A protein surface rich in arginine and lysine poses a particular chemical problem. Its long, charged side chains are already well solvated, so a partner must repay the water it displaces while fitting the nonpolar atoms between the charges. The target here, a DUF3800 domain-containing protein from Chloroflexota, presents such a surface to a 64-residue minibinder. Every structure and binding outcome below comes from computation, with nothing measured.

Target sequence: MTLPYHFAFGDEAGDTGLKFDRGSSTSFVSAVLLTNDPDNLRAYVCDFRRSLSLRDTGELSFHRTPDRNRITFLQGLAHLNLGAYALIVDKQTLLPELRGLEKLAFYTTFFTALLLRLIPDELEQSTVILDEFGNKDTTIMALRQHLKRAYGGHIRPFVRRLTARRSRSEPALQAADMVAGAVFRYVTQGDARFYEIIEPHTRLWKWTGNEKPPG

Starting binder sequence: MPELTGDEERAFQAFKQSLAANDDASPGELASIARRYSGDDEEVEEVFLDALDDFLPERARRRR

The two are predicted to dock like this:
């Protein structure tokens, strides 16, 4: 039994669309990296980017990173003391009320579902930093609303800070992107090359269409 | 809750006063205002956002 984590860095993968014949993904993934040493995670990402000679304005992301570099990054990440947690949403089996959610409501519903599975047992008194999605302030207030309904009106002390940052300004979010991408590639394409590297540190949950989200 | 400094407490009172002037603002707009009043300090911003957790339900009750 490890001590709970106090820092979470989150990202998503896949779109929220339901037009599968028009390119919408069949899955949506919400993912977080959990750590108690965010500065070590940040330093790892920065050192890795420097090893690739990326410019100061360059950022690491799964979709833009060649396979060899994805593997090397994830191998190094797997040596850090962290956990990876993801919720996989199969969009094809969603209940009708969830299929009708607008983009923001879809995102906030399923990111909240992930966080509520982790708090407080895995993540407590937490600083939660998410990649920006849509309008930063609107998205954060929607997430707060979901969380406070689950916790009886206030998100404290369960969540100490909930904020969004641009991934180019927060290296730990670039690591979250790499993890979300690895999970997404695995669940949508059966390509486990990247996921299997982090699998010992990762827990996946599936959301089936026969459940209602919390809050 | 973190304790606010004297300057931060003044900013908090100003933020709370601004809520009356911004009764029509969306939750996202109010969050933007909270960040502006809290400056660059995310812990202080969370205190201001906690005040919105009380304000917004009360506003919704007034509007039906």
């Amino acid at each position: 039994m490890t001590l709970p984590y106090h820092f979470a860095f989150g990202d998503e993968a896949g779109d929220t669309g339901l037009k599968f014949d028009r390119g919408s993904s069949t899955s949506f993934v919400s993912a977080v990296l959990l750590t108690n040493d965010p500065d070590n995670l940040r330093a790892y990402v920065c050192d890795f980017r420097r090893s690739l000679s990326l410019r100061d304005t360059g950022e690491l992301s799964f979709h833009r990173t060649p396979d060899r570099n994805r593997i090397t990054f994830l191998q190094g990440l797997a040596h850090l003391n962290l956990g990876a947690y993801a919720l996989i949403v199969d969009k094809q089996t969603l209940l009708p009320e969830l299929r009708g959610l607008e983009k923001l409501a879809f995102y906030t519903t399923f990111f909240t579902a992930l966080l509520l599975r982790l708090i407080p047992d895995e993540l407590e008194q937490s600083t939660v930093i998410l990649d920006e999605f849509g309008n930063k302030d609107t998205t954060i207030m929607a997430l707060r609303q979901h969380l406070k309904r689950a916790y009886g009106g206030h998100i404290r002390p369960f969540v100490r800070r909930l904020t969004a940052r641009r991934s180019r300004s927060e290296p730990a979010l670039q690591a979250a992107d790499m993890v979300a991408g690895a999970v997404f590639r695995y669940v949508t394409q059966g390509d486990a090359r990247f996921y299997e590297i982090i699998e010992p540190h990762t827990r996946l949950w599936k959301w089936t269409g026969n459940e209602k989200p919390p809050g | 809750m973190p304790e606010l400094t004297g300057d931060e407490e003044r900013a908090f009172q100003a933020f709370k006063q601004s809520l009356a002037a911004n009764d029509d603002a969306s939750p996202g707009e109010l969050a933007s205002i909270a960040r502006r009043y809290s400056g660059d300090d995310e812990e202080v911003e969370e205190v201001f956002l906690d005040a919105l957790d009380d304000f917004l339900p009360e506003r919704a009750r007034r509007r039906r």

The site spans a helical face (Lys136, Asp137, Thr138, Met141, Arg144, Gln145, Lys148), a strand (Arg161 to Arg165) and loop residues including His154, Arg156 and Arg160. Residues numbered above 64 always belong to the target, and the rest to the binder. The binder's second helix lies near Asp137 and Met141, while its acidic third helix runs along the basic residues. Each trial mutates the template, the best design so far.

Trial 1 combines Pro2→Asp, Glu43→Tyr and Asp54→Glu. Pro2, in a loop, grazes Arg156; on the third helix, Glu43 forms salt bridges with Arg160 and Arg161, and Asp54 brushes His154. With these mutations, the complex is predicted to form less readily. No reliable pose emerges. Losing the carboxylate between two arginines is a plausible cause, but the three effects cannot be separated.

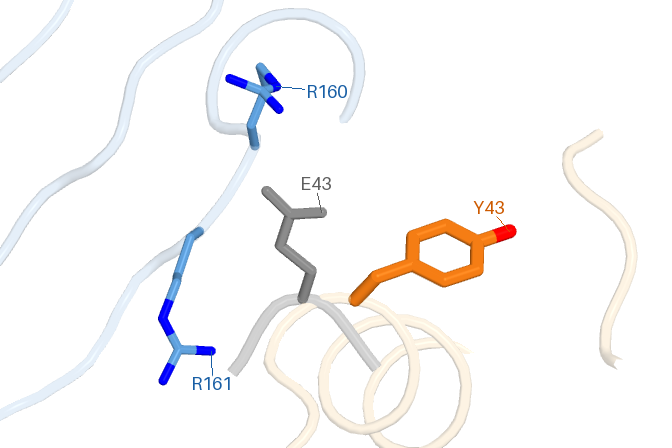
Glu43→Tyr beside Arg160 and Arg161, with the old side chain gray, the new one orange and target residues blue. Only one of the repeated predictions is pictured each time, with dashes for its possible hydrogen bonds; the text follows the consensus of the predictions, so the two can differ.

Trial 2 makes Ala31→Gly in the second helix, removing a methyl group that rests against Asp137 and Met141. The predicted hold on the target is neither tighter nor looser. Glycine only skims those residues, and Ser32 now meets Asp137, while Pro27 loses contact with Met141 and Arg35 stops packing against Lys136. Gains and losses may cancel.

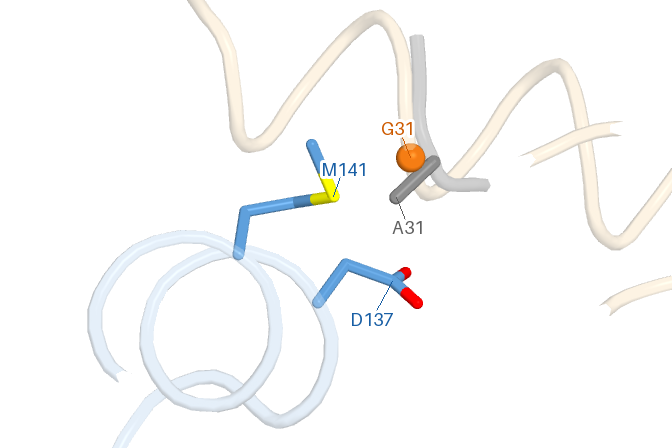
Ala31→Gly beside Asp137 and Met141.

Trial 3 makes Ala31→Leu, enlarging the same side chain against Asp137 and Met141. Relative to the template, this variant is predicted to bind far worse. It cannot be placed with confidence. Since glycine is tolerated, the likely difficulty is room: leucine would suit methionine chemically, but the helices appear too close to admit it.

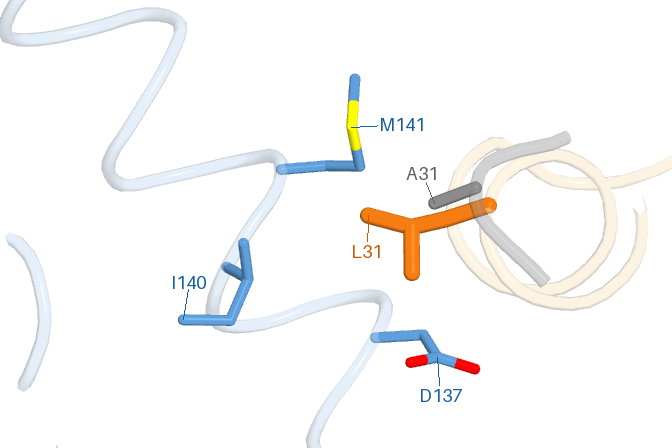
Ala31→Leu near Asp137, Ile140 and Met141.

Trial 4 makes Arg35→Phe. This second-helix arginine pairs with Asp137 and lies against Lys136, despite their like charges. With phenylalanine here, predicted binding is severely compromised. The models settle on no dependable arrangement. The ring removes a repulsion but probably leaves the target's aspartate without its countercharge.

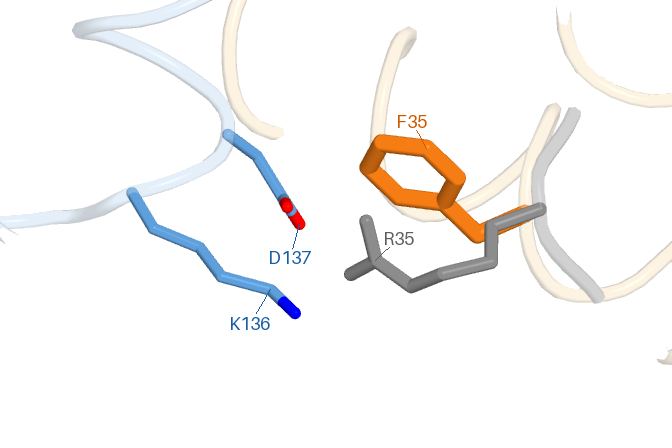
Arg35→Phe beside Lys136 and Asp137.

Trial 5 combines Pro2→Trp, Gly28→Tyr and Leu52→Trp. Pro2 grazes Arg156, Gly28 in the second helix skims Asp137, Thr138 and Met141, and Leu52 in the third rests on Met141. The complex is expected to form much less readily. No credible pose is found. Two large rings near Met141 could crowd the interface, although no single mutation can be blamed.

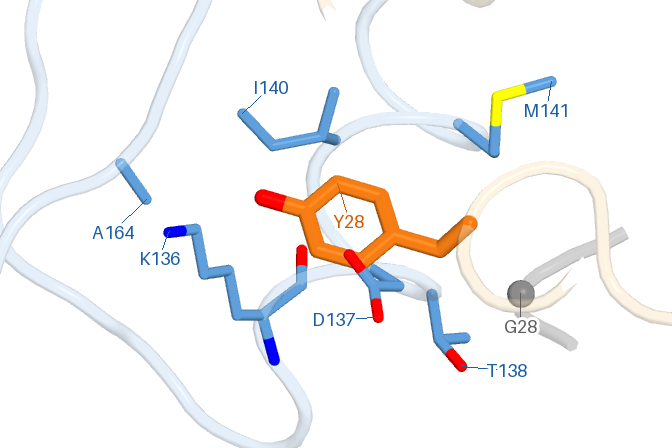
Gly28→Tyr, overlaid on the template's pose, near Asp137, Thr138 and Met141.

Trial 6 makes Thr5→Ser at a loop position with no lasting target contact. The modelled grip stays about the same. Serine also makes no steady contact, which probably explains the indifference. Arg35 again stops packing against Lys136, suggesting that this contact matters little. The template keeps threonine.

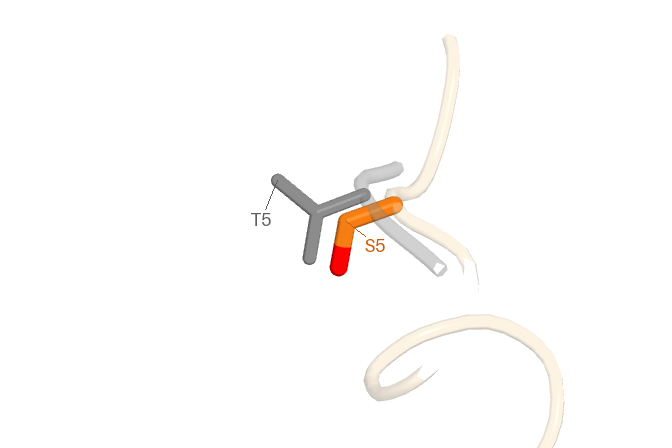
Thr5→Ser, with no target residue near enough to draw.

Trial 7 makes Leu49→Glu in the third helix, where leucine lightly touches Met141 and Arg144. Compared with the template, the variant is predicted to bind much worse. Its placement is uncertain. An acid near arginine looks attractive, but this position probably faces methionine and the hydrocarbon stem of the arginine, where a carboxylate would lose water without adequate compensation.

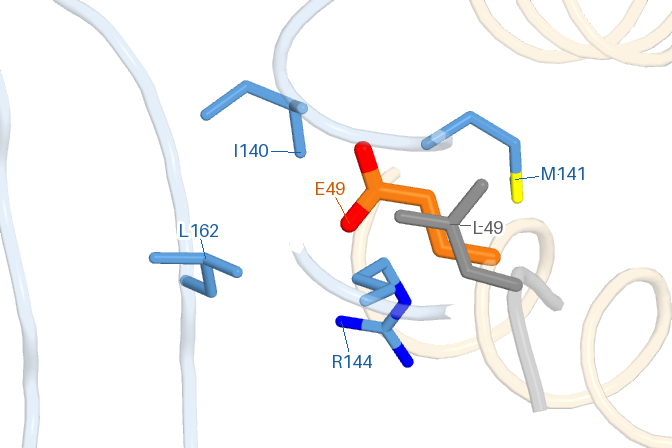
Leu49→Glu among Ile140, Met141, Arg144 and Leu162.

Trial 8 combines Glu42→Ile, Asp53→Asn and Leu56→Met, all in the third helix. Glu42 lies along Arg161 and pairs with it and Arg165. Asp53 pairs with Arg144 and Lys148, also meeting the lysine through packing and a backbone hydrogen bond, while Leu56 brushes Met141. Together, these mutations are expected to impair binding greatly. No trustworthy complex results. Neutralizing two acids that serve four basic residues is the likeliest explanation, though their shares are unknown.

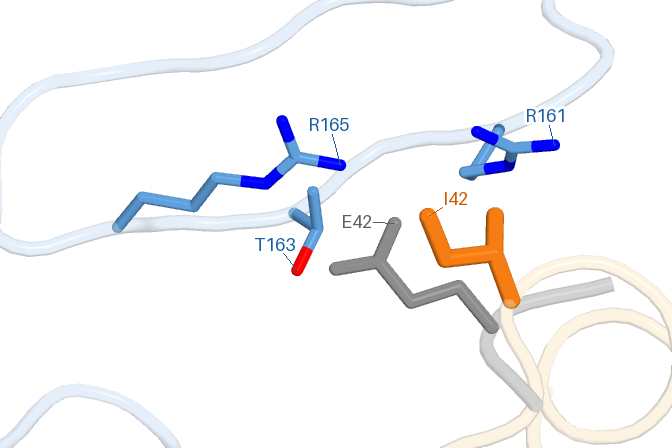
Glu42→Ile, overlaid on the template's pose, near Arg161, Thr163 and Arg165.

Trial 9 combines Glu46→Ser, Leu49→Asp and Leu56→Tyr on the same helix. Glu46 pairs with Arg144, lies against Arg161 and hydrogen-bonds to the backbone of Leu162; both leucines graze Met141, and Leu49 also Arg144. So mutated, the binder is predicted to form its complex far less readily. The pose is unresolved. Serine is probably too short to replace the glutamate, and an acid at position 49 repeats the chemistry of trial 7; either could suffice.

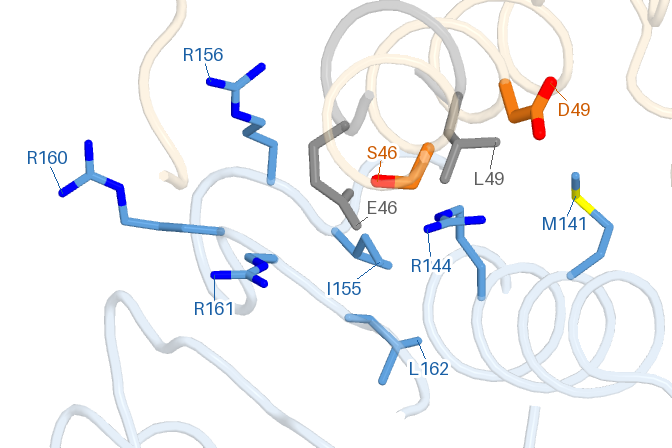
Glu46→Ser and Leu49→Asp near Met141, Arg144, Arg161 and Leu162.

Trial 10 makes Leu52→Arg, replacing a hydrophobic contact with Met141. The computed hold on the target is far looser. No convincing pose remains. Arginine brings both length and a positive charge near Arg144; taken with the tryptophan of trial 5, this suggests that the position prefers a nonpolar group of moderate size.

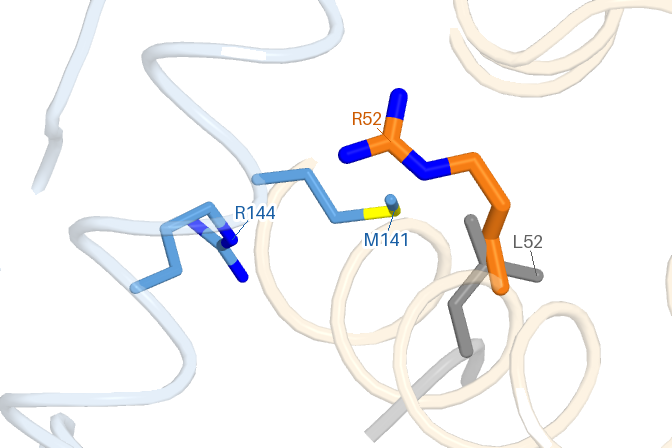
Leu52→Arg beside Met141 and Arg144.

Trial 11 makes Pro57→Asp in the third helix, where proline just reaches Lys148. Relative to the template, this variant is predicted to bind better, and it becomes the new template. Asp57 forms a salt bridge with Lys148, and Glu46 gains one with Arg156, while Arg35 no longer packs against Lys136. The acid probably helps by extending the helix's negative stripe to meet the lysine.

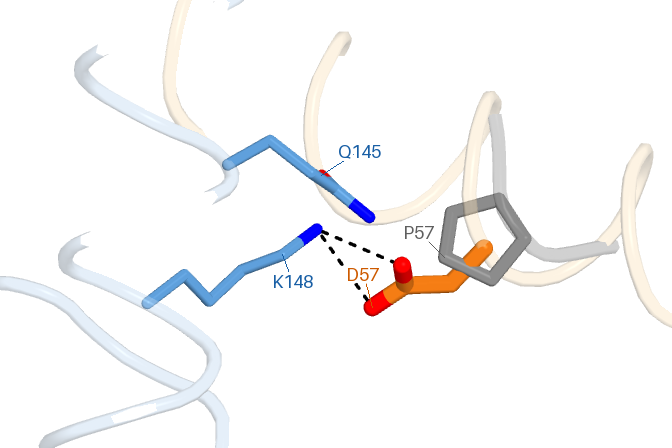
Pro57→Asp near Gln145 and Lys148.

Trial 12 makes Gly28→Lys, where glycine now skims Asp137 and Thr138. With lysine here, binding is expected to suffer badly. The binder has no assured placement. Although lysine could in principle pair with Asp137, this result and the tyrosine of trial 5 both suggest too little space for a large side chain.

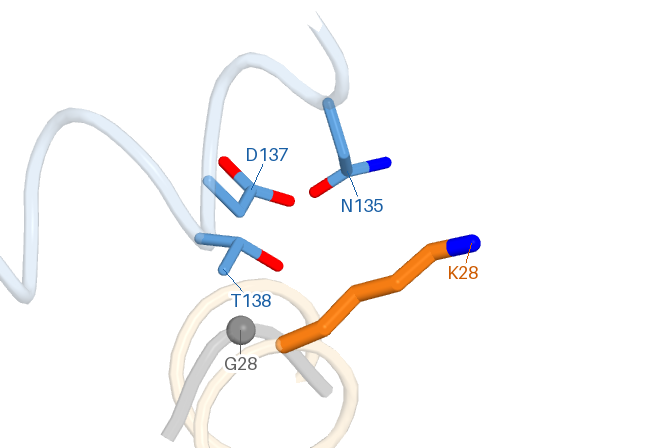
Gly28→Lys near Asn135, Asp137 and Thr138.

Trial 13 combines Glu42→Lys, Asp53→Glu and Asp57→Leu. Glu42 pairs with Arg161 and Arg165, Asp53 pairs with Arg144 while retaining its packing and backbone bond to Lys148, and Asp57 pairs with that lysine. The complex is predicted to form much less readily. No reliable pose survives. Reversing one charge and deleting another could account for this, so the milder lengthening at position 53 cannot be judged.

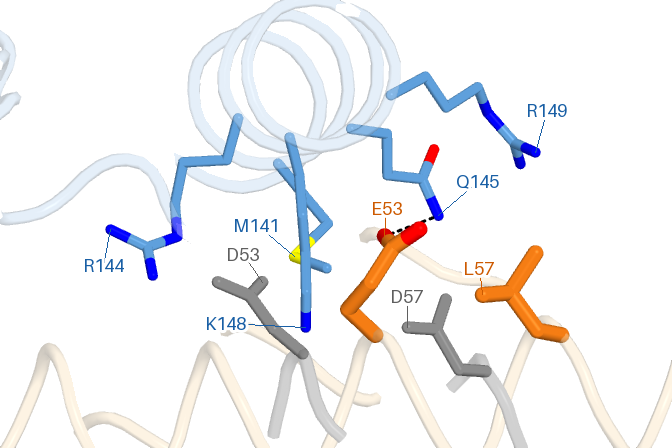
Asp53→Glu and Asp57→Leu near Arg144, Gln145 and Lys148.

Trial 14 makes Ala31→Gly again, now alongside Asp57, with alanine still resting against Asp137 and Met141. The predicted hold is tighter, and glycine joins the template. As in trial 2, glycine barely meets those residues, Ser32 gains contact with Asp137, and Pro27 leaves Met141. The helix may settle slightly differently, but the contacts do not explain why this mutation helps only in the newer background.

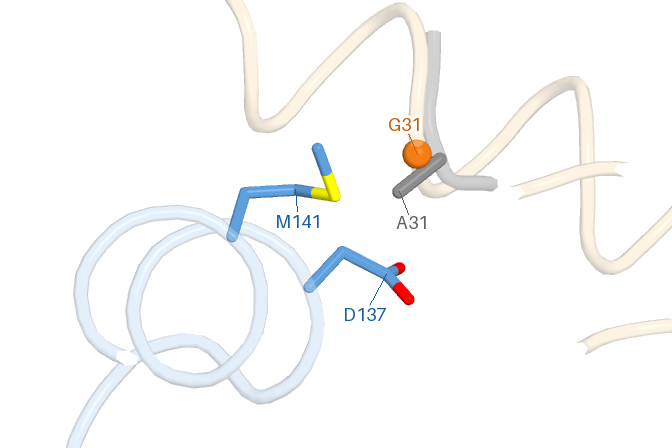
Ala31→Gly in the Asp57 template, beside Asp137 and Met141.

Trial 15 makes Asp53→Tyr, replacing the acid that pairs with Arg144 and sits against Lys148, to which its backbone is hydrogen-bonded. Against the template, the variant is predicted to bind far worse. It yields no dependable pose. Tyrosine can interact with cations, but here it probably forfeits the salt bridge and adds more bulk than fits.

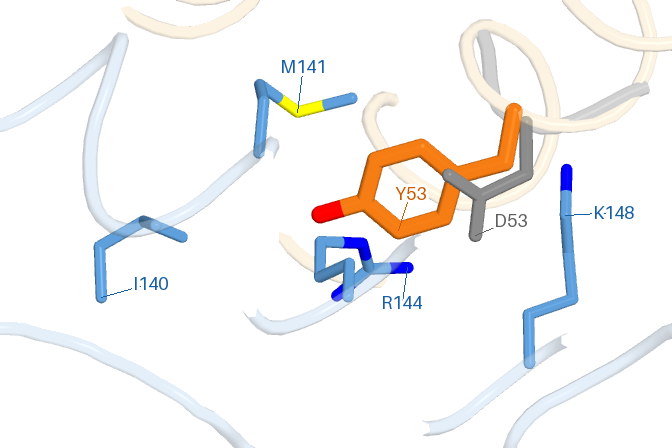
Asp53→Tyr, overlaid on the template's pose, near Met141, Arg144 and Lys148.

Trial 16 combines Glu42→Trp, Asp50→Gly and Asp53→Trp. Glu42 lies against Arg161 and pairs with Arg165; Asp50, also in the third helix, bridges Arg144 and Arg156; Asp53 engages Arg144 and Lys148. Were these mutations made, binding would be expected to fall sharply. The models give no confident arrangement. Three acids vanish from a strongly basic site, a likely cause, though none is tested alone here.

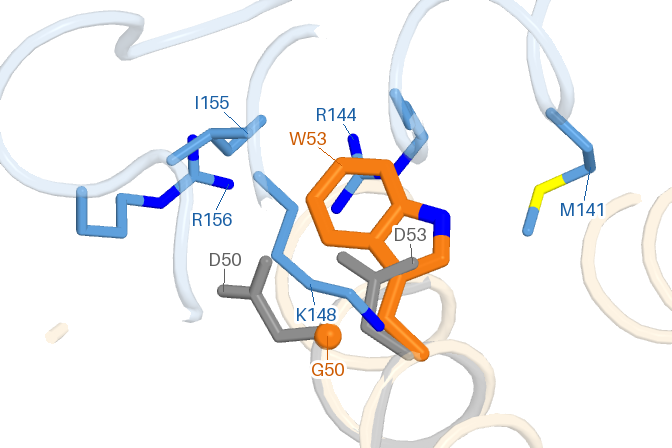
Asp53→Trp and Asp50→Gly, overlaid on the template's pose, near Arg144, Lys148 and Arg156.

Trial 17 combines Met1→Leu, Glu43→Asp and Glu45→Gln. Met1, at the loop terminus, grazes Arg156, Glu43 pairs with Arg160 and Arg161, and Glu45 in the third helix sits near the like-charged Asp137. The complex is predicted to form more readily, and all three mutations are kept. Leu1 packs against Arg156, Asp43 preserves both salt bridges, Gln45 brushes Thr163, and Glu42 gains contact with that threonine. Relieved repulsion and improved packing are both plausible, and the credit cannot be divided.

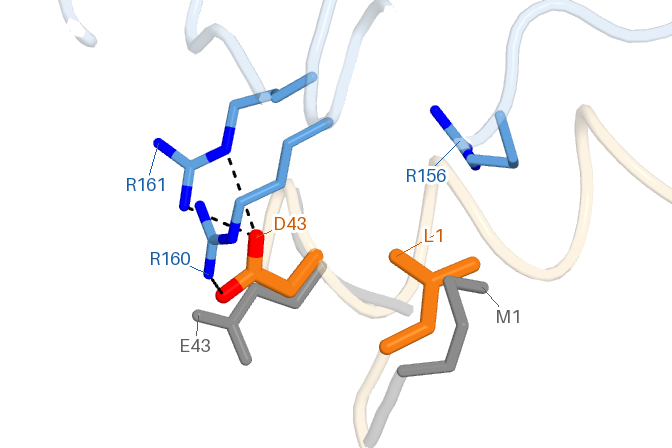
Glu43→Asp and Met1→Leu near Arg156, Arg160 and Arg161.

This variant is the best overall, carrying Met1→Leu, Ala31→Gly, Glu43→Asp, Glu45→Gln and Pro57→Asp. It is predicted to bind far better than the starting design, with a confidently modelled interface.

Final binder sequence: LPELTGDEERAFQAFKQSLAANDDASPGELGSIARRYSGDDEDVQEVFLDALDDFLDERARRRR

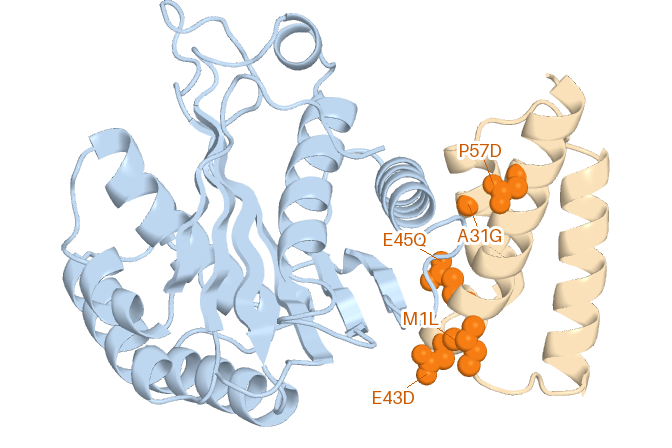
The whole final complex, with the target pale blue, the binder pale orange and side chains that differ from the start as orange spheres.

For this target, the predictions favor a stripe of carboxylates along the binder's third helix: positions 42 and 43 facing Arg160, Arg161 and Arg165, positions 46 and 50 facing Arg144 and Arg156, position 53 facing Arg144, and position 57 facing Lys148. Single mutations support the acids at 53 and 57; the others rest on contacts and combined trials. Charge is favored only where it has a partner, so Leu49 and Leu52 are best left nonpolar against Arg144's stem and Met141, and Arg35 positive opposite Asp137. Positions 28 and 31 favor very small residues, preferably glycine. Leucine at 1 and neutral glutamine at 45 belong to the best design, though neither is tested alone. The predictions warn against bulk where the second helix approaches the target, charges beside Met141, and trading the salt-bridging residues for aromatic or aliphatic ones.